Side-chain recognition between a minibinder and a head-to-tail connector protein

The target was a head-to-tail connector protein, or possibly one domain of it: MRITPRAQEVNAVVEILESGEYEDPKALAKALIKEVAQILAQRDGFALAHIWQDGAAGLNFGPFGTEGDATKFGERLGGVGGSAHVVKLSSPELLIANQDGKKGWTPFCLVEECGHAPFAHSMAGTSRGACQVPGCDCTTYRK

The starting design was a minibinder of 63 residues: SRKKMTEFAIAVLETLRDESKFILSILEKKHKKDPGNELYKNAIDFALSHIDLYKAIIKKLRQ

Folding the sequences together gives this model.
């Protein structure tokens, strides 16, 4: 369901800037991103994650509008085997990352000649590598 | 300066908006290939909701 921005949500983010607490741009950026992520996480609802007894991932069901609705669905899954866990959804980026192996959202690359999104960079172990945008010479993702 | 910090805040929000737009384009391509999959439809709606929020905040900051 597409959710219209609420004035309360918009004002909460604007207040971070207007507070005057953040003279360091990096600290301001982190605070803005954190607040927006919290607002969006409250909208994303809940899922029920099923895990088989051998630890393999089962199906994920949802989204549910409340934790209680996800819990009730999990009770109806009783007898399937394994376990069911109510999980708060964070964002569409996390949902897509789970399907495509991508992580959650991160800032655009800080390399001046690059500036491309994190998922434009290759993933090598625990770090992102070369930018794959045609014509970009960036060899590593910097945040 | 307050004006420079406001411009920086807008740039951060525009970056988030553009990342969500790119993810939206990926979701739309996947949905075209699998139009009956409600997971993609829901994810598209959430991505649009993210974009709408960023746009609303940017608009307020520019007033």
């Amino acid at each position: 369901m597409r959710i219209t921005p609420r004035a309360q949500e918009v004002n909460a983010v604007v207040e971070i800037l207007e507070s005057g607490e953040y003279e360091d741009p990096k600290a301001l950026a982190k605070a803005l991103i954190k607040e927006v992520a919290q607002i969006l996480a409250q909208r994303d609802g809940f899922a029920l994650a099923h895990i088989w007894q051998d630890g393999a991932a089962g199906l994920n069901f949802g989204p549910f509008g409340t934790e209680g609705d996800a819990t009730k669905f999990g009770e109806r899954l009783g007898g399937v085997g394994g376990s069911a866990h109510v999980v708060k959804l964070s964002s569409p980026e996390l949902l897509i990352a789970n399907q495509d192996g991508k992580k959650g959202w991160t800032p655009f690359c800080l390399v001046e000649e690059c500036g491309h999104a994190p998922f434009a960079h290759s993933m090598a172990g625990t770090s992102r590598g070369a930018c794959q945008v045609p014509g970009c010479d960036c060899t590593t993702y910097r945040k | 300066s307050r004006k420079k910090m406001t411009e920086f805040a807008i740039a951060v929000l525009e970056t988030l908006r553009d990342e969500s737009k790119f993810i939206l384009s990926i979701l739309e391509k996947k949905h075209k290939k699998d139009p009956g999959n409600e997971l993609y439809k829901n994810a598209i709606d959430f991505a649009l909701s993210h974009i709408d929020l960023y746009k609303a905040i940017i608009k307020k900051l520019r007033q």

The site combined a largely nonpolar helical surface of the target, including V10, V13, L17, A29, I33, V36 and L40, with its N-terminal segment, M1 to P5, and a patch around E93 and I96. The binder laid two helices across it, the second running alongside the N-terminal segment. All structures and outcomes described here were computed, and none came from an assay. Each variant was made from the current lead, initially the starting design, and compared with it.

The first variant combined D45E, D52M and L53F in the second helix. Binder D45 had hydrogen-bonded to the backbone of target M1, D52 had formed a salt bridge with target R2, and L53 had rested against target P5 and L40. The edits were predicted to weaken binding greatly. No reliable bound arrangement emerged. The lost charge or the bulkier ring could have been responsible, but neither was tested alone.

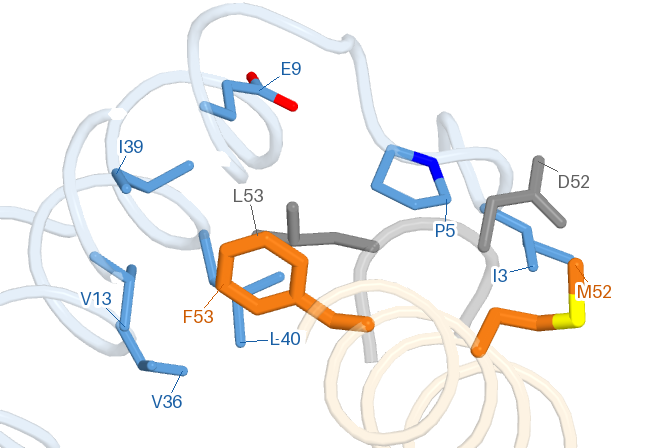
L53F and D52M near target I3, P5 and L40, with old side chains gray, new ones orange and target residues blue. Here and below, any dashes link polar atoms that lie close in one sampled model; the description keeps to bonds found in a majority of the models.

S49A changed a second-helix serine that had touched target I3 and hydrogen-bonded to its backbone. Per the model, the edit probably lowered affinity sharply, and the binder could not be placed with confidence. Alanine lacks only the hydroxyl, which suggested that this hydrogen bond was an important anchor.

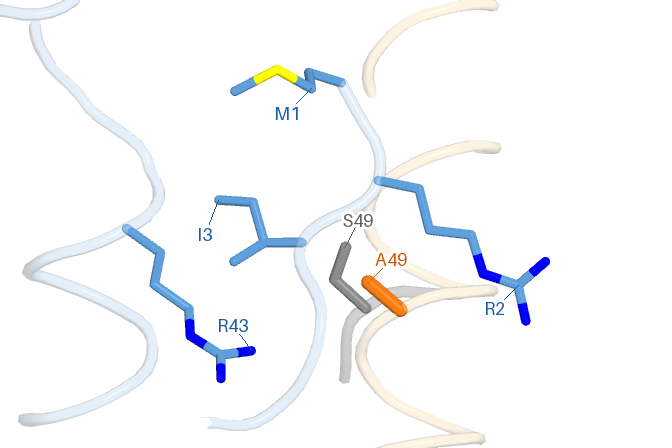
Overlay of S49A beside target M1, R2, I3 and R43.

In the first helix, V12G replaced a valine lying against target A29 and I33. This variant was predicted to perform far worse than the current lead, and its position was uncertain. Glycine offers no side chain for packing and tends to loosen helices, and either effect may have mattered.

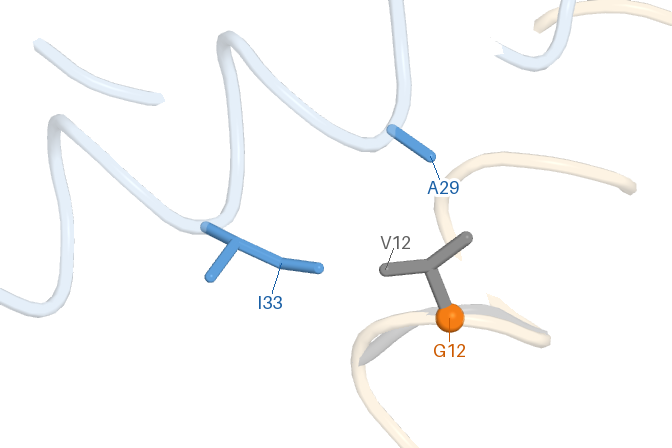
Overlay of V12G opposite target A29 and I33.

V12F, L16I and I23R changed the same valine, a leucine grazing target I33, and an isoleucine contacting target E93 and F119. Together they probably impaired binding, according to the calculation. No dependable contacts could be assigned. Phenylalanine may have been too large for the valine's space, although the other edits could also have contributed.

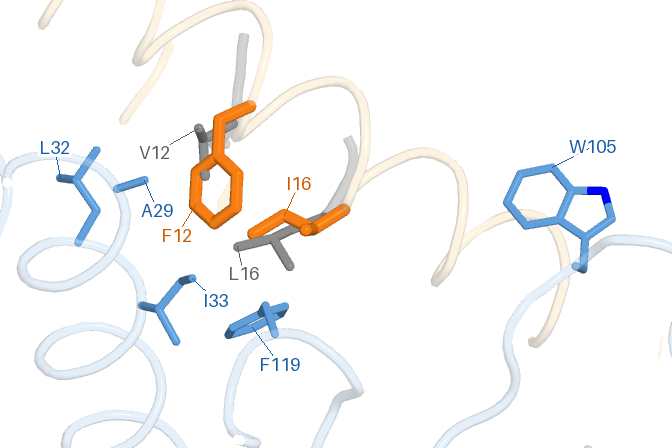
V12F and L16I near target A29, L32 and I33.

F46M exchanged a second-helix phenylalanine that had leaned on target P63. The computed outcome was a large gain in binding, and the variant became the current lead. Methionine lay against target D44, while binder I26 gained contact with target I96 and binder I23 left target F119. A flexible chain plausibly fitted here more easily than a rigid ring, letting the helices settle differently.

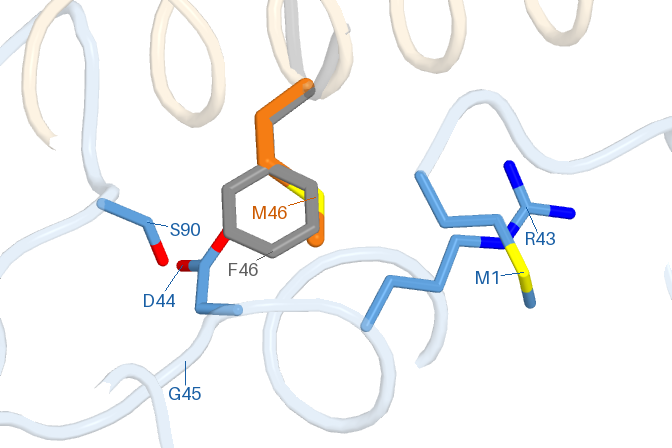
Overlay of F46M among target M1, R43, D44 and S90.

With methionine carried forward, M46H, D52Q and A56L altered its contact with target D44, the salt bridge to target R2, and an alanine facing target P5. With these edits, predicted binding weakened severely, leaving no well-defined complex. Added polarity at 46, lost charge at 52 and crowding at 56 were all possible causes.

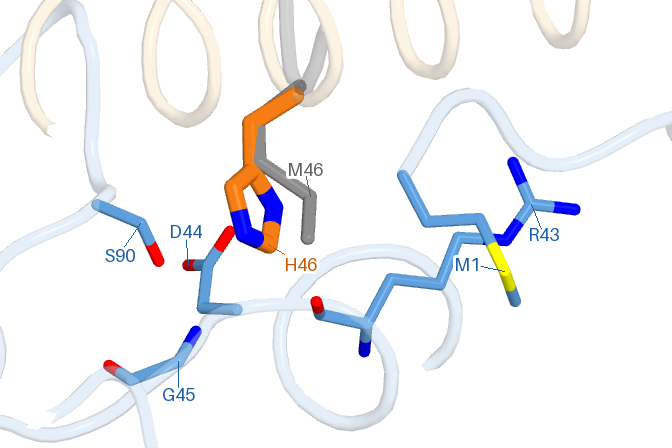
Overlay of M46H beside target R43, D44 and S90.

L27G, N42T and D52R came next. Binder L27 had only brushed target P92 and L95, N42 had skimmed target M1 and P63, and D52 had paired with target R2. The combination greatly weakened modelled binding and gave no trustworthy placement. Arginine at 52 would be expected to repel target R2, though glycine within the first helix may have added to the cost.

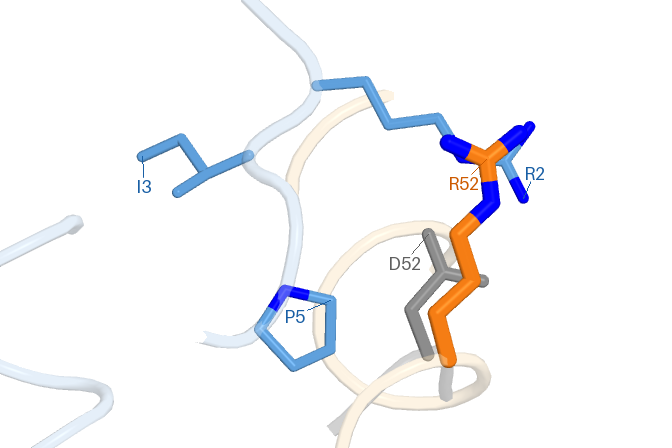
Overlay of D52R beside target R2, I3 and P5.

L16H, L39Y and A56Y replaced residues that had lightly touched target I33 and rested on target N60 and P5, respectively. The model indicated that affinity probably fell steeply. Yet H16 contacted target I33 and F108, Y39 reached target Q99 and hydrogen-bonded to the backbone of target L95, and Y56 stayed on target P5. These contacts did not explain the loss.

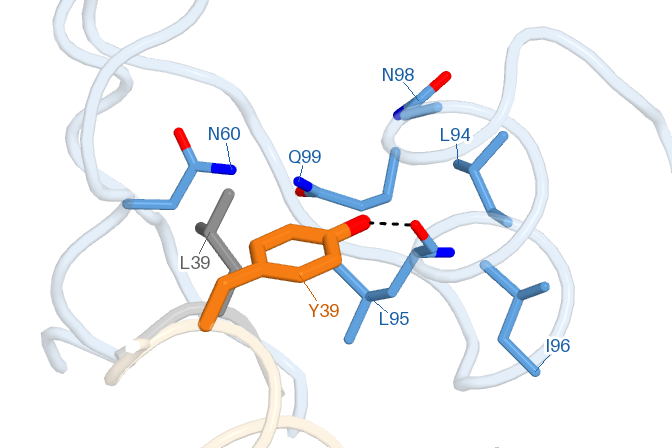
Overlay of L39Y near target N60, L95 and Q99.

M5V, I26S and L48I altered binder side chains that had met target P25 and L28, target I96, and target R2, in that order. The variant performed far worse than the current lead in the prediction. V5 retained only target L28, S26 scarcely reached target I96, and I48 kept its partner. Target L17 traded binder T6 for A9 and L61. Shorter side chains at 5 and 26 may have left nonpolar surface uncovered.

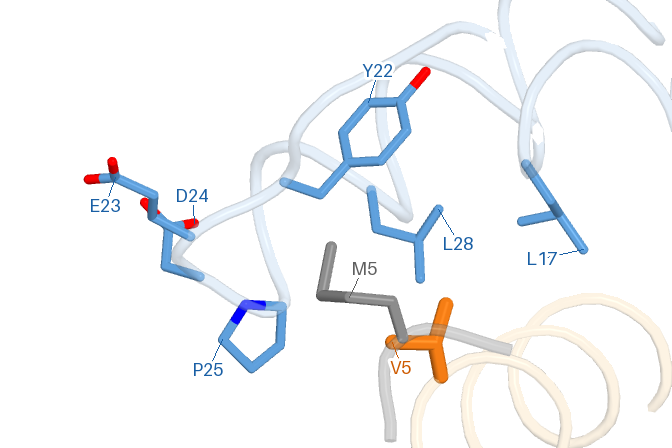
M5V beside target L17, P25 and L28.

D34L changed a residue in the binder's connecting loop that had no lasting contact with the target. It probably made no difference to computed binding and was not kept. Although binder L39 gained contact with target L95, the new leucine found no steady partner, which likely made its hydrophobicity of little use.

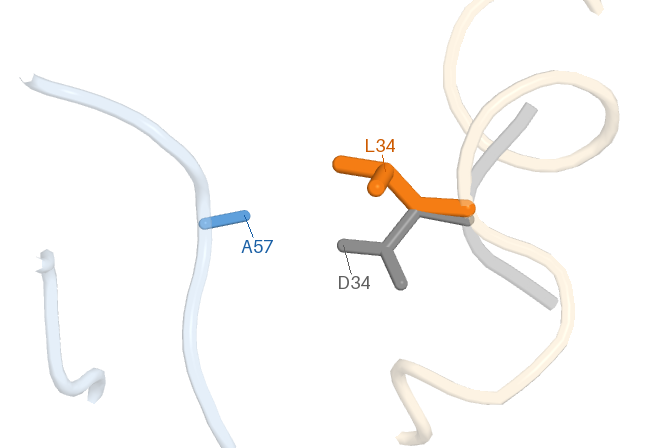
Overlay of D34L with target A57.

T6P replaced a first-helix threonine resting on target L17. The predicted outcome was a loss of binding. Proline made no steady contact, and binder L53 lost touch with target I39, although binder A9 and L61 picked up target L17. Lacking a backbone amide hydrogen, proline may have distorted the start of the helix.

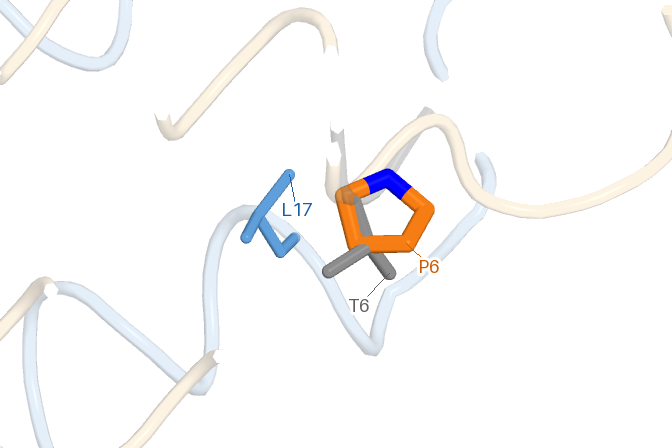
Overlay of T6P with target L17.

D34Q returned to the loop aspartate, which had no regular partner on the target. With this edit, modelled binding held steady, and the current lead was retained. Glutamine also stayed unengaged, consistent with a position outside the working interface.

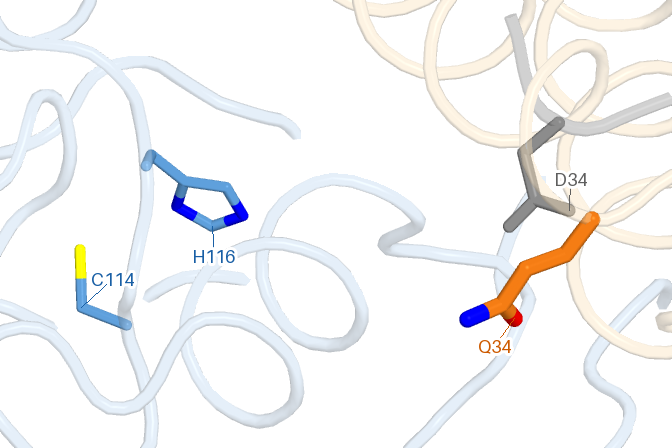
D34Q with target C114 and H116.

F8Y added a hydroxyl to a first-helix ring lying on target P25 and A29. It left predicted binding essentially unchanged and was not adopted. Tyrosine kept both partners as the binder shifted, bringing M46 onto target P63 and taking I26 off target I96. The hydroxyl apparently added little.

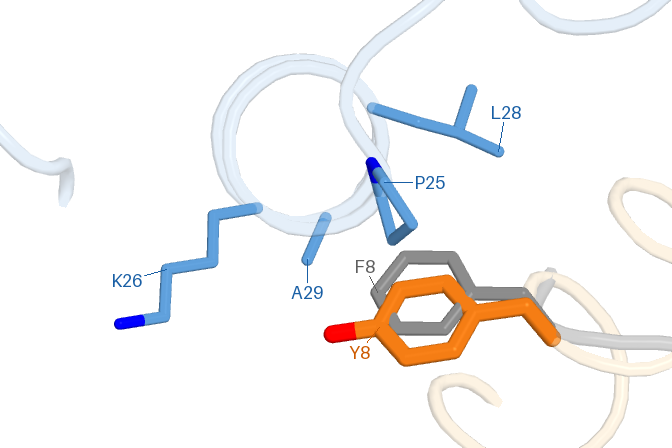
Overlay of F8Y beside target P25, L28 and A29.

L53I substituted an isomer for the binder leucine that had touched target P5, I39 and L40. Per the model, it probably lowered affinity by a wide margin. Isoleucine kept only target P5. Since the two side chains are similarly hydrophobic, branching closer to the backbone likely spoiled the fit.

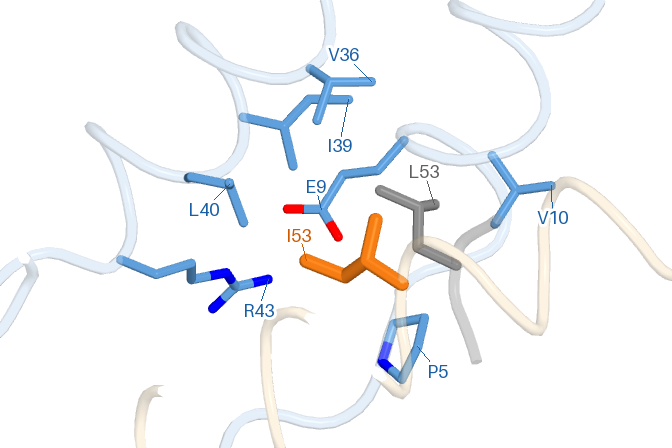
L53I among target P5, I39 and L40.

M46V, H50V and L53M changed that leucine again, along with the methionine on target D44 and a histidine against target L40 and P92. The variant was computed to perform far worse than the current lead, with no convincing bound position. Two short, branched valines might have reduced both reach and helix stability, but their effects could not be separated from that of L53M.

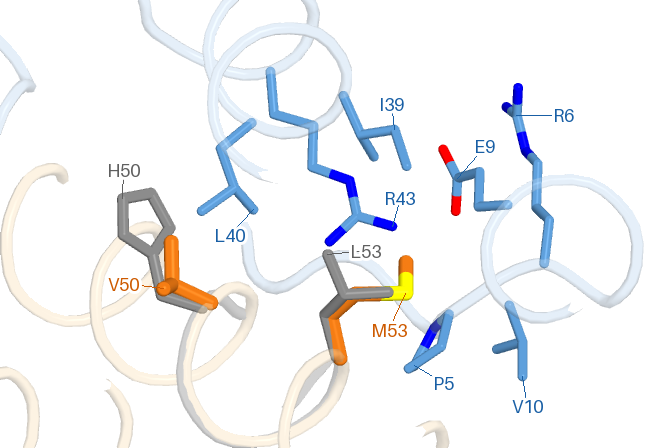
Overlay of L53M and H50V near target P5, I39, L40 and R43.

F8V, L13M and H50K spanned both helices. Binder F8 had lain on target P25 and A29, L13 had just reached target V36, and H50 had contacted target L40 and P92. The edits probably improved binding, by the model's account, and this variant became the current lead. V8 met target P25 and L28, M13 bridged target V13 and V36, and K50 kept target L40 while forming a salt bridge with target E93.

The binder also shifted, bringing L16 onto target V36 and both I26 and L27 onto target A97, while I26 left target I96 and L53 left target I39 and L40. Lysine's nonpolar stem and charged tip seemed suited to its two partners, as did methionine's reach to the two valines, but no single edit could be credited.

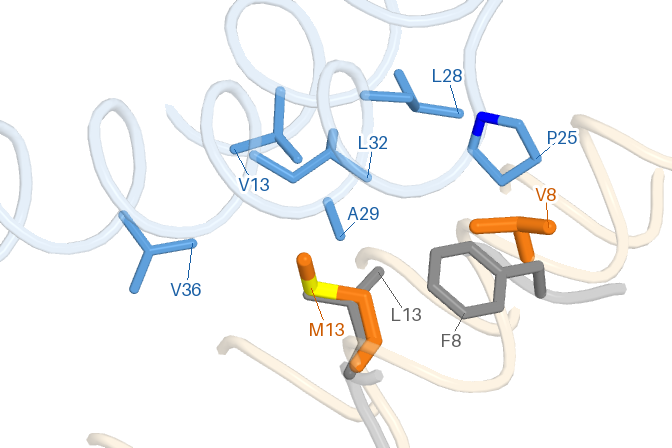
F8V and L13M near target V13, P25, L28 and V36.

On that background, K4E, K50R and K55E replaced two binder lysines without steady target contacts and the one paired with target E93. The predicted outcome was no real change in binding, so the edits were not kept. R50 preserved the salt bridge and the contact with target L40, and both it and binder A43 reached target P92. Binder I26, L27 and K30 lost target A97, with I26 returning to target I96. Either long, positive side chain seemed able to serve at 50.

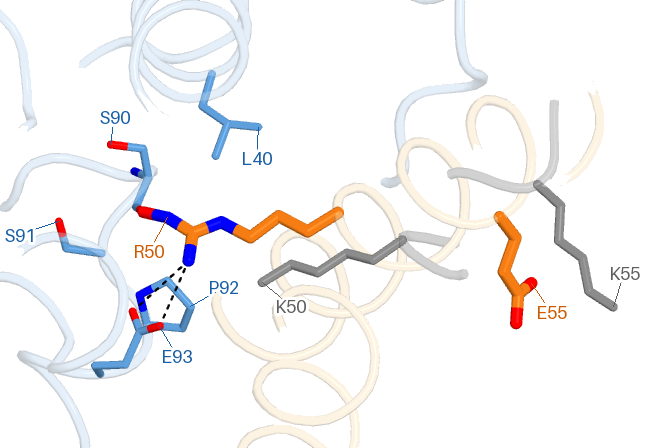
K50R and K55E with target L40, P92 and E93.

The best design overall carried F8V, L13M, F46M and H50K, and was predicted to bind far better than the start: SRKKMTEVAIAVMETLRDESKFILSILEKKHKKDPGNELYKNAIDMALSKIDLYKAIIKKLRQ

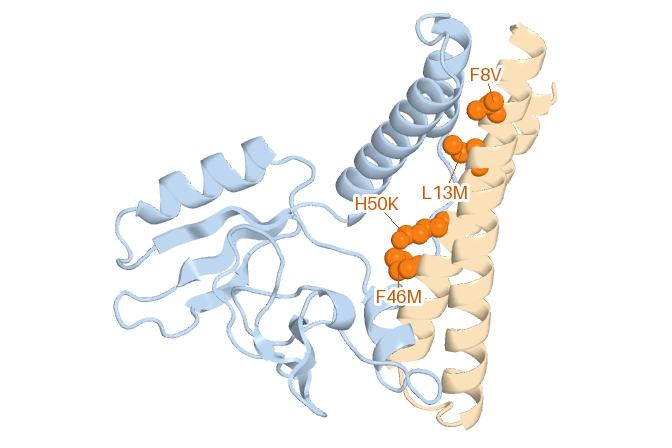
The final complex, with the target pale blue, the binder pale orange and side chains that differ from the start as orange spheres.

The predictions favored a binder that held the target's N-terminal segment with polar groups and covered its helices with well-fitted nonpolar ones. Binder S49 supplied a hydroxyl for the backbone of target I3, while D45 and D52 engaged target M1 and R2, though those aspartates were changed only alongside other residues. Single edits supported valine over glycine at binder position 12, flexible methionine over phenylalanine at 46, and leucine over isoleucine at 53. Valine at 8, methionine at 13 and a long positive side chain at 50, facing target E93, were favored as a group, while loop position 34 tolerated both replacements. The predictions argued against removing the hydroxyl at 49 or putting proline at 6 and, less directly, against losing the negative charge at 52, enlarging A56 or shortening the nonpolar side chains at 5 and 26.